The surface this nanobody covers on the phage replisome organizer protein of Lactococcus lactis is a patch of helices and loops, with a cluster of aromatic side chains, a lysine, two aspartates and a glutamate-rich stretch.

Target sequence: MRGDKRREEERREDKKREEETENLFDNYFQIFSEFTKGIKPQPRIDAMHEFAELSPEQRSEAITGAKNYILWYQNSGNDIKFSKNAAVFLKDMIFIDYQEIPEEQSGYDPELGF

Starting nanobody: QVQLQESGGGLVQAGGSLRLSCKASGIIVSILVATWYRQAPGKERELVALIYRTGSTNTVDSVKGRFTISRDNVQNTVYLEMNNLKPEDTAVYYCNARRPGSLLSYWGQGTQVTVSS

Modelled complex:
């Protein structure tokens, strides 16, 4: 009887965690699918599997990183079709480097070389 | 002062190979996004390949399978290995580098690659 109650609580917590992850993933995936709409499809299933492998903190970082990466990429003037897709962006952990809104001045001083 | 210096260009027959080098000083390539561009006479500069800080790479379709971007963190150098060269690969090749997430970039002076038929 005690074991049955713990099993039900574990199922309830697992379901809640899955729903939260799915909602975050939908937000993440929409960022990429809107970016490449009409140019290339995004690999939803592969991206979902990669997103599920992330920690909760990394999932939040992935969403922030996706927004900033797209701004950064768009400013390059390069063809949108050569941007990273939503799955590889996660698999290769690219989002770690895009946590700040891109700026033309990043505090870098050319005279000091850094 | 950040400086990028390309080398390894030259004249090569079609089907040949070259390795371009982009040696950096004043900045560490292991923390950068590095990109090779090329510009043929009368054409706009175009992306060829890029390597992200994480080591992830992209290449344009016209050179996929023939060109490979890489980096050597000990030598502080970015490479473009070019195989099975074709006359349409003739261009000045430029190295570009920037910090991830920064709109500020640094350019080399370029190196000429000429592929004869």
């Amino acid at each position: 009887m005690r074991g049955d109650k713990r099993r039900e609580e574990e199922r309830r917590e697992d379901k809640k965690r899955e729903e939260e992850t799915e909602n975050l993933f939908d937000n993440y995936f929409q960022i990429f699918s809107e970016f490449t709409k009409g140019i290339k499809p995004q690999p939803r299933i592969d991206a979902m599997h990669e997103f599920a492998e992330l920690s909760p903190e990394q999932r939040s970082e992935a969403i922030t990183g996706a927004k900033n990466y797209i701004l950064w990429y768009q400013n390059s003037g390069n063809d949108i079709k050569f941007s990273k897709n939503a799955a590889v962006f996660l698999k290769d952990m690219i989002f770690i480097d895009y946590q700040e809104i891109p700026e033309e001045q990043s505090g870098y001083d050319p005279e000091l070389g850094f | 002062q950040v400086q990028l210096q390309e080398s390894g260009g030259g004249l090569v027959q079609a089907g040949g190979s070259l390795r371009l080098s982009c040696k950096a000083s004043g900045i560490i390539v292991s923390i950068l996004v590095a990109t090779w561009y090329r510009q043929a006479p009368g054409k706009e500069r175009e992306l060829v390949a890029l390597i992200y800080r994480t080591g992830s790479t992209n290449t344009v379709d016209s050179v996929k399978g023939r060109f490979t971007i890489s980096r050597d963190n000990v030598q502080n150098t970015v490479y473009l290995e070019m195989n099975n060269l074709k006359p349409e690969d003739t261009a000045v090749y430029y190295c570009n580098a920037r910090r991830p997430g920064s709109l500020l970039s640094y350019w080399g002076q370029g190196t000429q690659v000429t592929v004869s038929s």

All structures here, and all verdicts on whether a change strengthens, weakens or preserves binding, come from computation rather than measurement. Residues are numbered sequentially along each chain, without an antibody numbering scheme. Every substitution is in the binder, and each variant is made from the running best, initially the starting nanobody.

What does p.Gly26Ser + p.Ser56Leu do? Binder Gly26 in CDR1 has no lasting target contact, while Ser56 in CDR2 hydrogen-bonds to target Lys84 and Asp92 and lies against Asp92 and Ile94.

Predicted binding is much weaker, and no reliable bound arrangement emerges. A leucine side chain cannot form serine's hydrogen bonds, making position 56 the likelier cause.

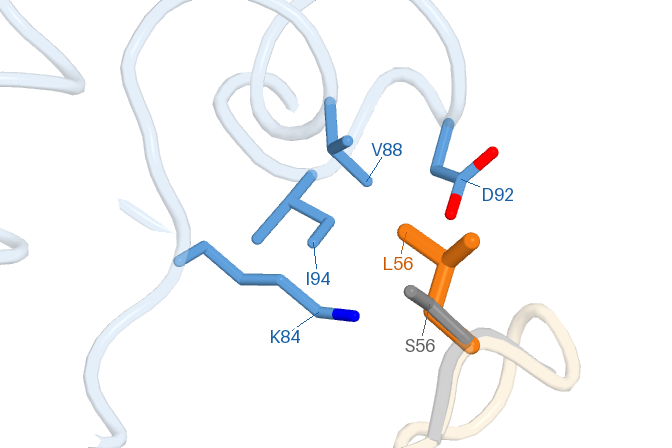
Close-up of p.Ser56Leu laid onto the earlier pose, with the old side chain gray, the new one orange, and target Lys84, Val88, Asp92 and Ile94 blue. These views use one predicted model apiece and draw its polar contacts as dashes; the text follows the consensus of the predictions, so the two can differ.

How does p.Tyr52Gly + p.Pro100Thr + p.Gly101Arg fare? Binder Tyr52 in CDR2 hydrogen-bonds to target Tyr69 and nestles among Tyr69, Trp72, Lys84 and Ile94. In CDR3, Pro100 rests on target Asp97 and Tyr98, and Gly101 only grazes the surface.

The combination is predicted to diminish binding sharply, leaving the nanobody's placement uncertain. Removing a ring with so many neighbours plausibly leaves a cavity, though the CDR3 substitutions may contribute.

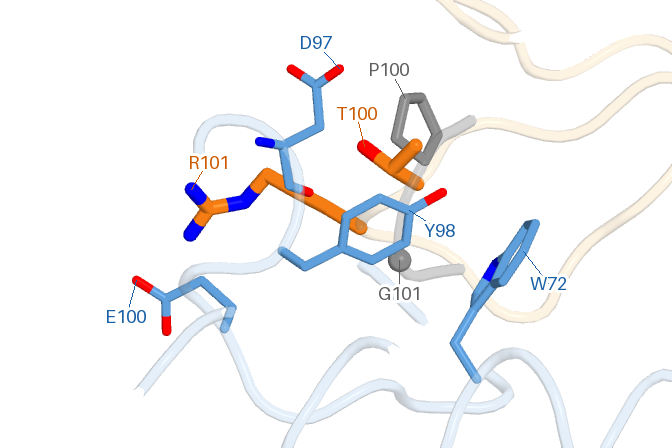
Substitutions p.Gly101Arg + p.Pro100Thr, overlaid on the earlier pose, with target Trp72, Asp97, Tyr98 and Glu100.

What follows from p.Asn58His + p.Leu103Glu? Asn58 in CDR2 hydrogen-bonds to target Lys84 and the Phe82 backbone. Leu103 in CDR3 lies along target Asn75 and Pro102 to Glu104, pairing backbones with target Glu103.

Predicted affinity decreases steeply, with no dependable model of the complex. The target's glutamates may repel the new one, and histidine may fit poorly beside the lysine.

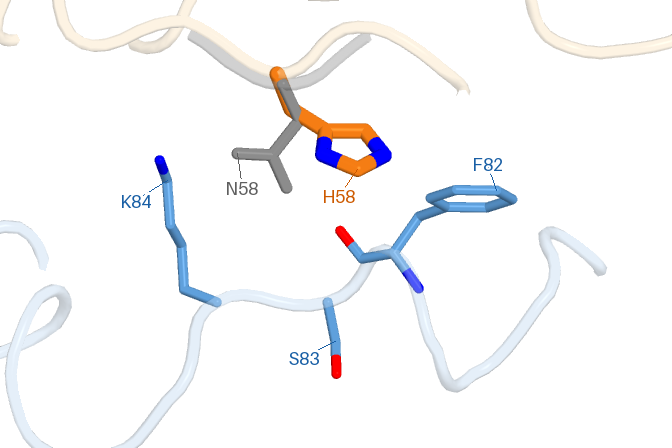
Substitution p.Asn58His, overlaid on the earlier pose, with target Phe82, Ser83 and Lys84.

What happens with p.Arg98Leu + p.Leu103Lys? Arg98 in CDR3 leans on target Trp72, and binder Leu103 lines the acidic stretch.

This variant is expected to be a much weaker binder. Leu98 still meets target Trp72, and binder Leu47, Leu50 and Asn58 gain contact with target Phe82. However, Lys103 keeps only target Asn75 and Glu104 and loses the backbone pairing. With either charge at binder position 103 accompanying a loss, nonpolar packing may be what matters there.

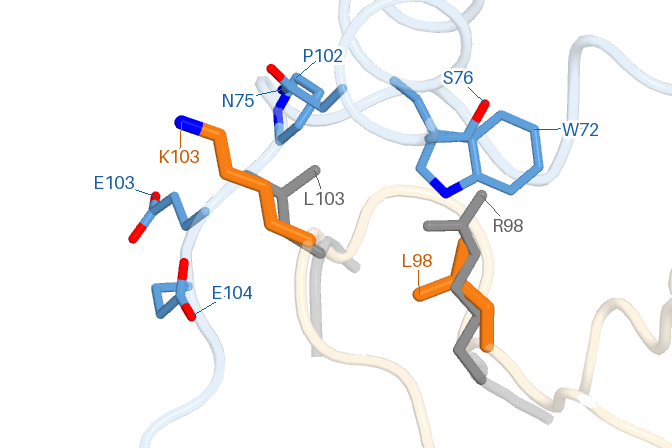
Substitutions p.Leu103Lys + p.Arg98Leu with target Trp72, Asn75, Pro102, Glu103 and Glu104.

How does p.Gly26Glu + p.Tyr52Thr + p.Ser102Thr compare? Binder Gly26 has no regular partner, Tyr52 sits against target Tyr69 and its neighbours, and the backbone of Ser102 in CDR3 hydrogen-bonds to target Trp72.

Predicted binding is far weaker, and the nanobody cannot be placed with confidence. Threonine has a hydroxyl but probably lacks the reach and broad face to replace tyrosine.

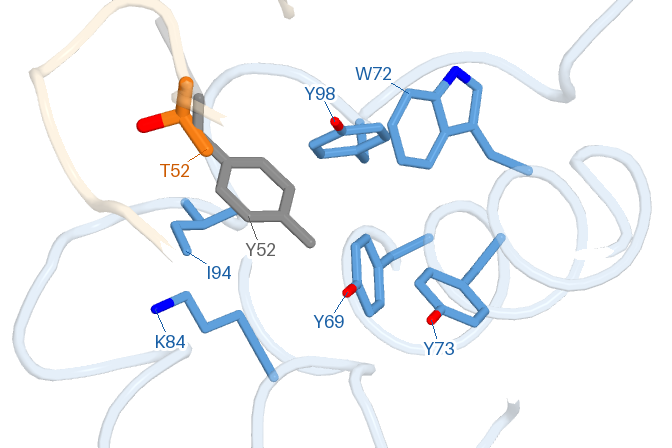
Substitution p.Tyr52Thr, overlaid on the earlier pose, with target Tyr69, Trp72, Lys84 and Ile94.

What is the effect of p.Ser56Glu + p.Thr59Ser? In CDR2, Ser56 links target Lys84 and Asp92, while Thr59 just brushes target Phe82.

The pair is predicted to diminish binding greatly, and the bound geometry is uncertain. A longer, negative side chain next to target Asp92 could bring both crowding and repulsion.

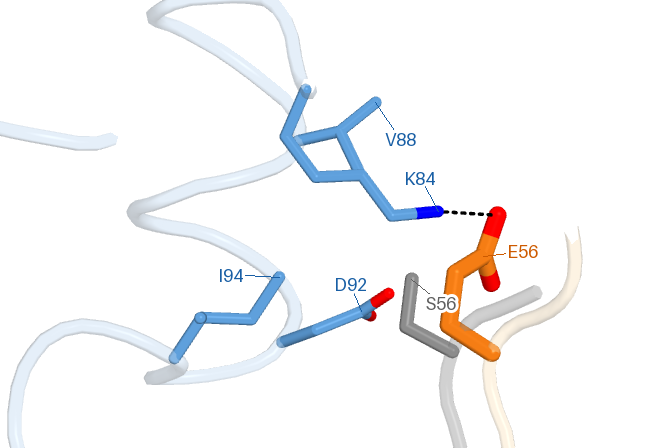
Substitution p.Ser56Glu with target Lys84, Val88, Asp92 and Ile94.

What does p.Asn58Asp + p.Leu104Glu do? Binder Asn58 hydrogen-bonds to target Lys84 and the Phe82 backbone, and Leu104 in CDR3 skims target Glu103 and Glu104.

Predicted affinity increases, and both substitutions enter the running best. Asp58 trades those hydrogen bonds for a salt bridge with target Lys84, still lying against it. The new glutamate hardly reaches the target, so the likelier source of the gain is aspartate, which adds a complementary charge with almost no change in shape.

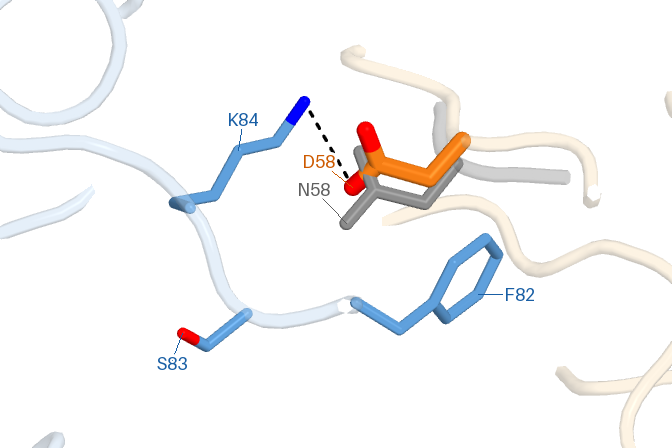
Substitution p.Asn58Asp with target Phe82, Ser83 and Lys84.

What comes of p.Thr57Val + p.Asp58Tyr + p.Arg99Gly? In CDR2, the Thr57 backbone and the Asp58 side chain both hold target Lys84. In CDR3, the Arg99 backbone hydrogen-bonds to target Trp72.

A far weaker binder is expected, with no trustworthy placement. Tyrosine cannot keep the salt bridge, which is a likely cost, and glycine may loosen CDR3.

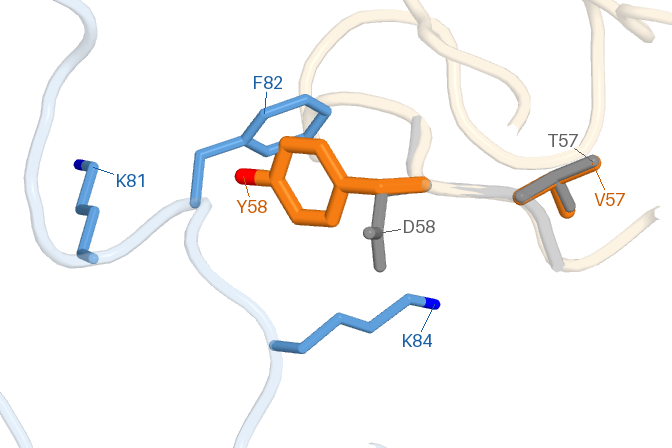
Substitutions p.Asp58Tyr + p.Thr57Val, overlaid on the earlier pose, with target Lys81, Phe82 and Lys84.

How does p.Arg53His + p.Pro100Lys + p.Glu104Trp fare? Arg53 in CDR2 forms a salt bridge with target Asp97, binder Pro100 rests on target Asp97 and Tyr98, and binder Glu104 grazes target Glu104 and Gln105.

Predicted binding is much weaker, and no clear complex forms in the model. Histidine, shorter and mostly neutral, probably forfeits the salt bridge, but the three effects cannot be separated.

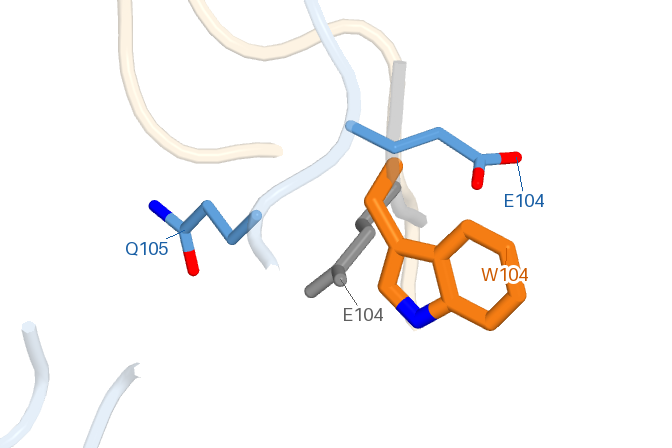
Substitution p.Glu104Trp, overlaid on the earlier pose, with target Glu104 and Gln105.

What happens with p.Thr54Ser + p.Arg98His + p.Ser102Thr? Thr54 in CDR2 lightly touches the target around Ile94. Binder Arg98 now lies on target Trp72 and Ser76, hydrogen-bonding to Asn75 and the Trp72 backbone. The backbone of binder Ser102 also bonds to that tryptophan.

Predicted affinity decreases sharply. His98 touches and hydrogen-bonds to target Trp72 but lacks arginine's other partners, and Ser54 stays marginal. Thr102 loses the backbone bond, and binder Val33 no longer packs against the tryptophan. A looser hold around that ring may explain the drop.

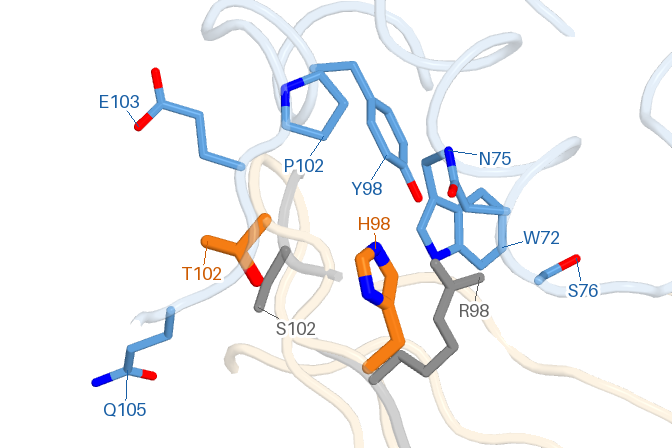
Substitutions p.Arg98His + p.Ser102Thr with target Trp72, Asn75, Ser76 and Pro102.

What follows from p.Thr54Val + p.Pro100Ala + p.Glu104Leu? Binder Thr54 and Glu104 make only glancing contacts, while Pro100 sits on target Asp97 and Tyr98.

Predicted binding is about the same, so the running best stands. Val54 settles against target Ile94 and Ile96, Ala100 keeps proline's partners, and Leu104 remains peripheral. The proline ring appears dispensable, and the added nonpolar contact brings no evident net benefit.

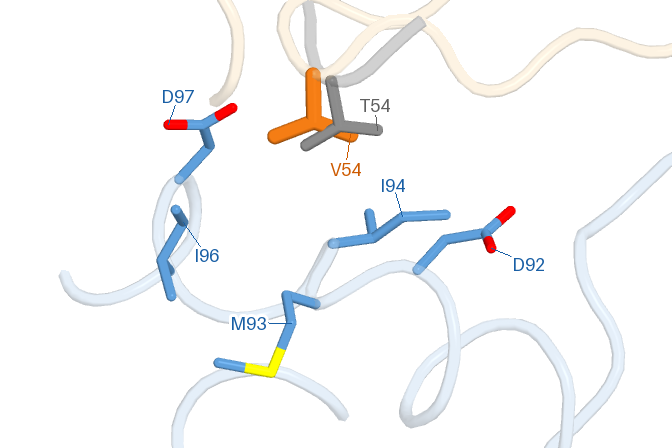
Substitution p.Thr54Val with target Asp92, Met93, Ile94, Ile96 and Asp97.

How does p.Val29Ser + p.Arg98His + p.Pro100Arg compare? Val29 in CDR1 has no persistent contact. Binder Arg98 engages target Trp72, Asn75 and Ser76, and binder Pro100 covers target Asp97 and Tyr98.

The trio is predicted to boost binding and is carried forward. Ser29 remains without a partner. His98 hydrogen-bonds to target Trp72 and packs against it and Tyr98, while Arg100 forms a salt bridge with target Asp97 and touches Glu100. Binder Leu32 gains target Asp97 and Tyr98, and binder Arg99 pairs with target Glu103, although binder Ser102 and Leu103 lose their earlier backbone bonds. Since His98 also appeared in a losing variant, the gain may depend on CDR3 resettling with its arginines against the acidic surface.

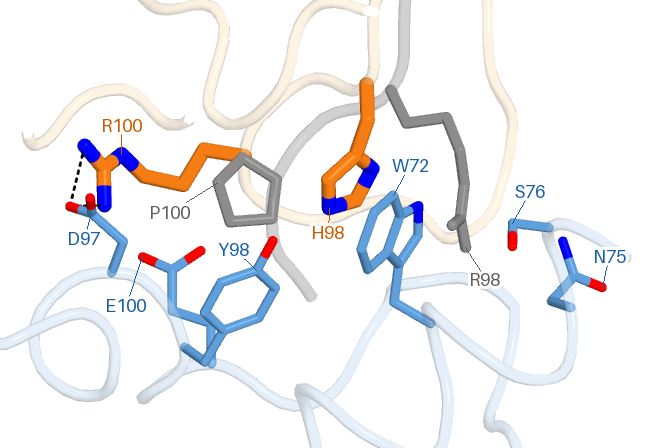
Substitutions p.Arg98His + p.Pro100Arg with target Trp72, Asp97, Tyr98 and Glu100.

What is the effect of p.His98Arg + p.Glu104Leu? Binder His98 contacts target Trp72 and Tyr98, and binder Glu104 now lies near the like charge of the target's own Glu104.

Predicted binding is weaker. Leu104 removes the charge conflict, but Arg98 returns to target Trp72, Asn75 and Ser76 without Tyr98. Binder Arg100 loses target Glu100, and binder Leu103 loses target Leu71 and a backbone bond to Asn75. Leu104 was tolerated in an earlier combination, which suggests that this version of the loop prefers histidine at 98.

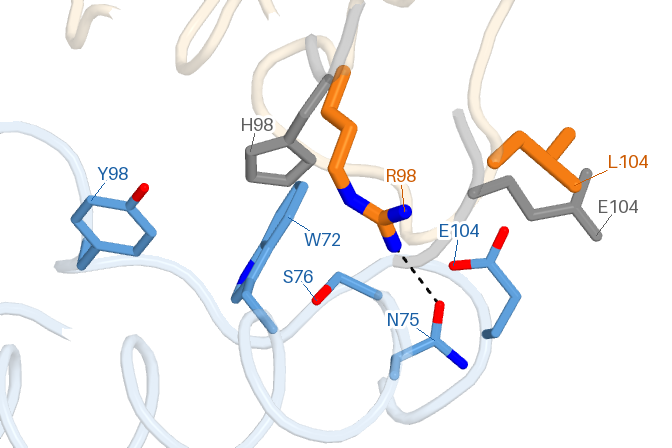
Substitutions p.His98Arg + p.Glu104Leu with target Trp72, Asn75, Ser76, Tyr98 and Glu104.

What does p.Leu32Arg + p.His98Leu do? Leu32 in CDR1 lies against target Asp97 and Tyr98, while binder His98 meets target Trp72 and Tyr98.

This is expected to be a much weaker binder. Arg32 keeps leucine's partners and adds a hydrogen bond to the target Asp97 backbone, but Leu98 retains only packing with target Trp72. Binder Leu47, Arg99 and Arg100 lose contacts with target Asn78, Glu103 and Glu100, respectively. Both Leu98 variants fare badly, hinting that nonpolar contact alone is insufficient here.

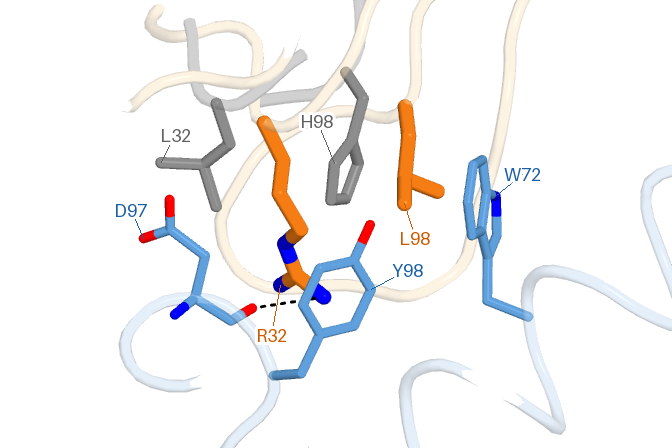
Substitutions p.Leu32Arg + p.His98Leu with target Trp72, Asp97 and Tyr98.

What comes of p.Tyr52Thr + p.Thr54Lys? Binder Tyr52 hydrogen-bonds to target Tyr69 and fits against it, Lys84 and Ile94, whereas binder Thr54 scarcely meets the surface.

Predicted affinity decreases greatly, and the model offers no reliable contacts. Loss of the tyrosine ring is again the likely problem, though lysine's bulk could add to it.

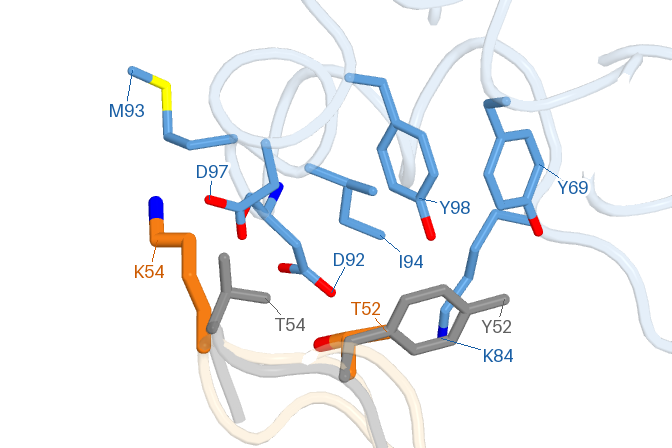
Substitutions p.Tyr52Thr + p.Thr54Lys, overlaid on the earlier pose, with target Tyr69, Lys84, Asp92, Ile94 and Asp97.

How does p.Tyr52Met + p.Gly101Arg fare? Binder Tyr52 is bonded to target Tyr69, and binder Gly101 now pairs backbones with target Glu103.

These substitutions are predicted to diminish binding severely, leaving the complex poorly defined. Methionine supplies bulk without a flat ring or hydroxyl, and arginine may disfavor a backbone shape that glycine allows. Either could be responsible.

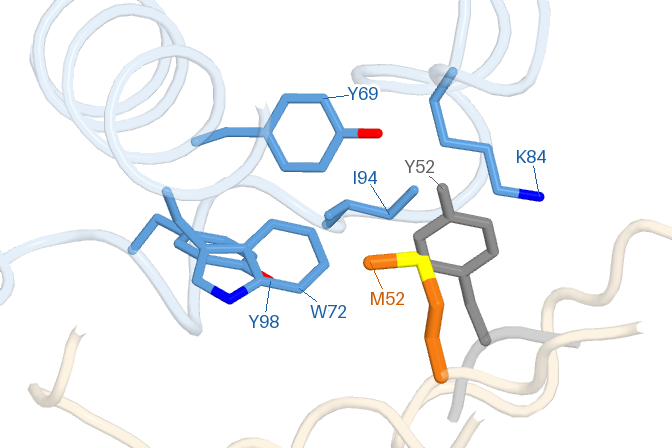
Substitution p.Tyr52Met with target Tyr69, Trp72, Lys84, Ile94 and Tyr98.

What happens with p.Thr54Ser + p.Ser102Thr? Binder Thr54 brushes the target near Asp92, and binder Ser102 now hydrogen-bonds to target Glu104.

Predicted affinity is essentially unchanged, and neither substitution is kept. Ser54 gains a hydrogen bond to the target Asp92 backbone, Thr102 preserves serine's bond, and binder Ser56 picks up target Ile94. Perhaps offsetting this, binder His98 and Arg99 lose target Tyr98 and Glu103, respectively. This design differs from the poorly faring p.Thr54Ser + p.Arg98His + p.Ser102Thr variant only by binder Ser29 and Arg100, and Arg100, which touches the target, is the likelier reason for the contrast.

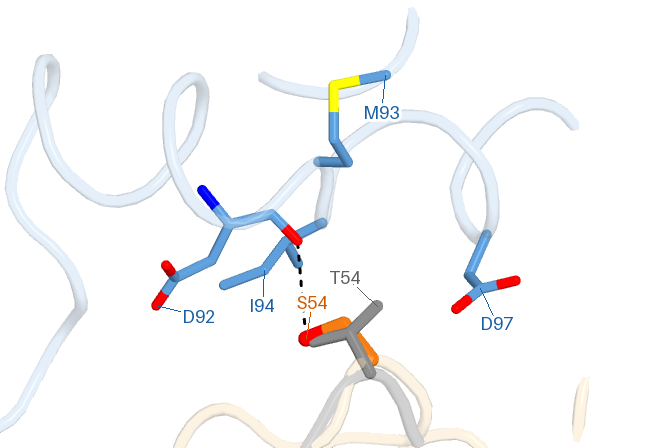
Substitution p.Thr54Ser with target Asp92, Met93, Ile94 and Asp97.

What follows from p.Tyr52Phe + p.Ser56Gln + p.Ser102Asn? All three original binder residues make hydrogen bonds: Tyr52 to target Tyr69, Ser56 to target Lys84 and Asp92, and Ser102 to target Glu104.

Predicted binding is far weaker, with no convincing bound position. Phenylalanine keeps the ring but lacks the hydroxyl, and glutamine may be too long for position 56, as leucine and glutamate may have been. No single cause is isolated.

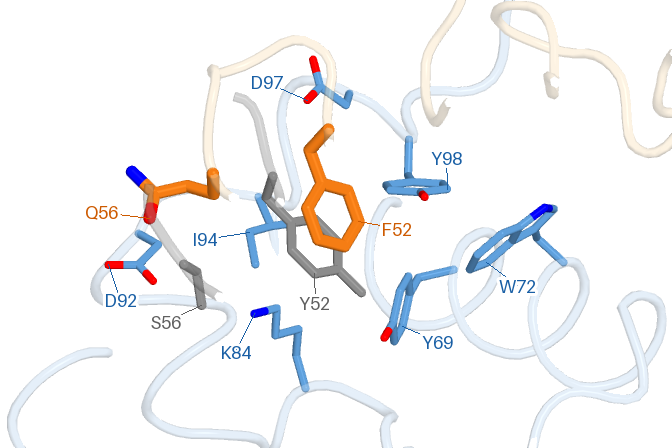
Substitutions p.Tyr52Phe + p.Ser56Gln with target Tyr69, Trp72, Lys84, Asp92 and Ile94.

How does p.Tyr52His + p.Arg99Lys compare? Binder Tyr52 sits among target Tyr69, Lys84 and Ile94, and binder Arg99 forms a salt bridge with target Glu103.

The variant is expected to be a weaker binder. His52 packs against target Tyr69, Ile94 and Tyr98, shifting its hydrogen bond to Tyr98, while Lys99 finds no stable partner. Binder Ser56 gains target Ile94, but binder His98 loses target Tyr98. A polar ring may partly stand in for tyrosine, and the missing salt bridge could account for some of the decline.

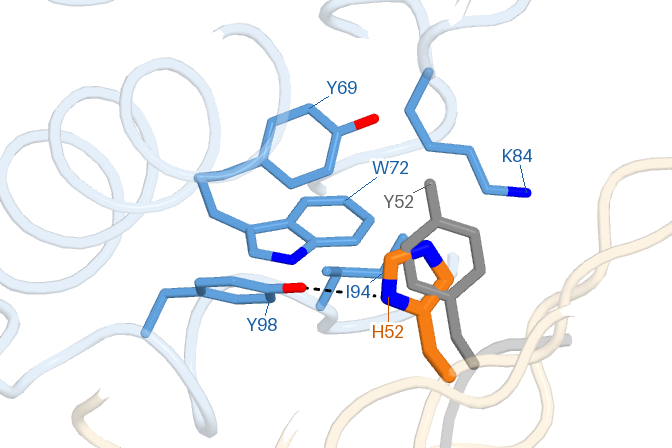
Substitution p.Tyr52His with target Tyr69, Trp72, Lys84, Ile94 and Tyr98.

The best design overall carries p.Val29Ser + p.Asn58Asp + p.Arg98His + p.Pro100Arg + p.Leu104Glu. Its predicted binding is much stronger than that of the starting nanobody, and its interface is modelled with confidence.

Final sequence: QVQLQESGGGLVQAGGSLRLSCKASGIISSILVATWYRQAPGKERELVALIYRTGSTDTVDSVKGRFTISRDNVQNTVYLEMNNLKPEDTAVYYCNAHRRGSLESYWGQGTQVTVSS

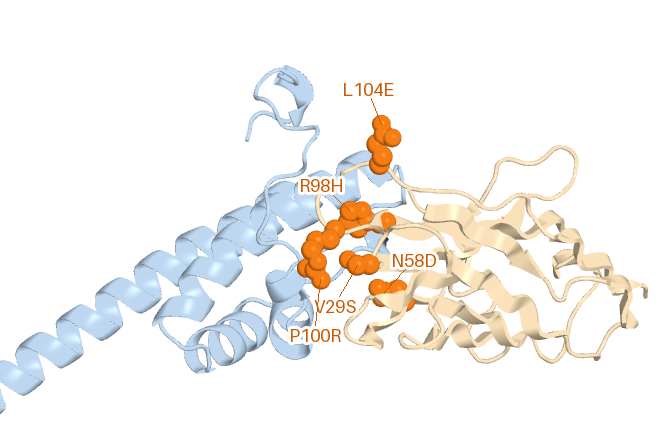
The whole final complex, with the target pale blue, the binder pale orange and the side chains that differ from the start as orange spheres.

In CDR2, the predictions favor a closely fitted set of side chains: tyrosine at 52 against target Tyr69, Lys84 and Ile94, arginine at 53 for target Asp97, a small serine at 56 between target Lys84 and Asp92, and aspartate at 58 facing target Lys84. Binder Leu32 and Val33 add packing on the aromatic cluster, while framework Tyr37, Leu47 and Val60 cover target Asn78 and Phe82.

In CDR3, they favor histidine at 98 against target Trp72 and Tyr98, together with arginines at 99 and 100 for target Glu103 and Asp97. Glycine at 101 and leucine at 103 complete the fit along the acidic stretch. Binder positions 54, 102 and 104 appear more forgiving, depending on their neighbours.

The predictions argue against replacing binder Tyr52, enlarging Ser56, or placing a ring at 58, leucine at 98, arginine at 101 or a charge at 103. Because every variant combines substitutions, these preferences for single positions remain inferences.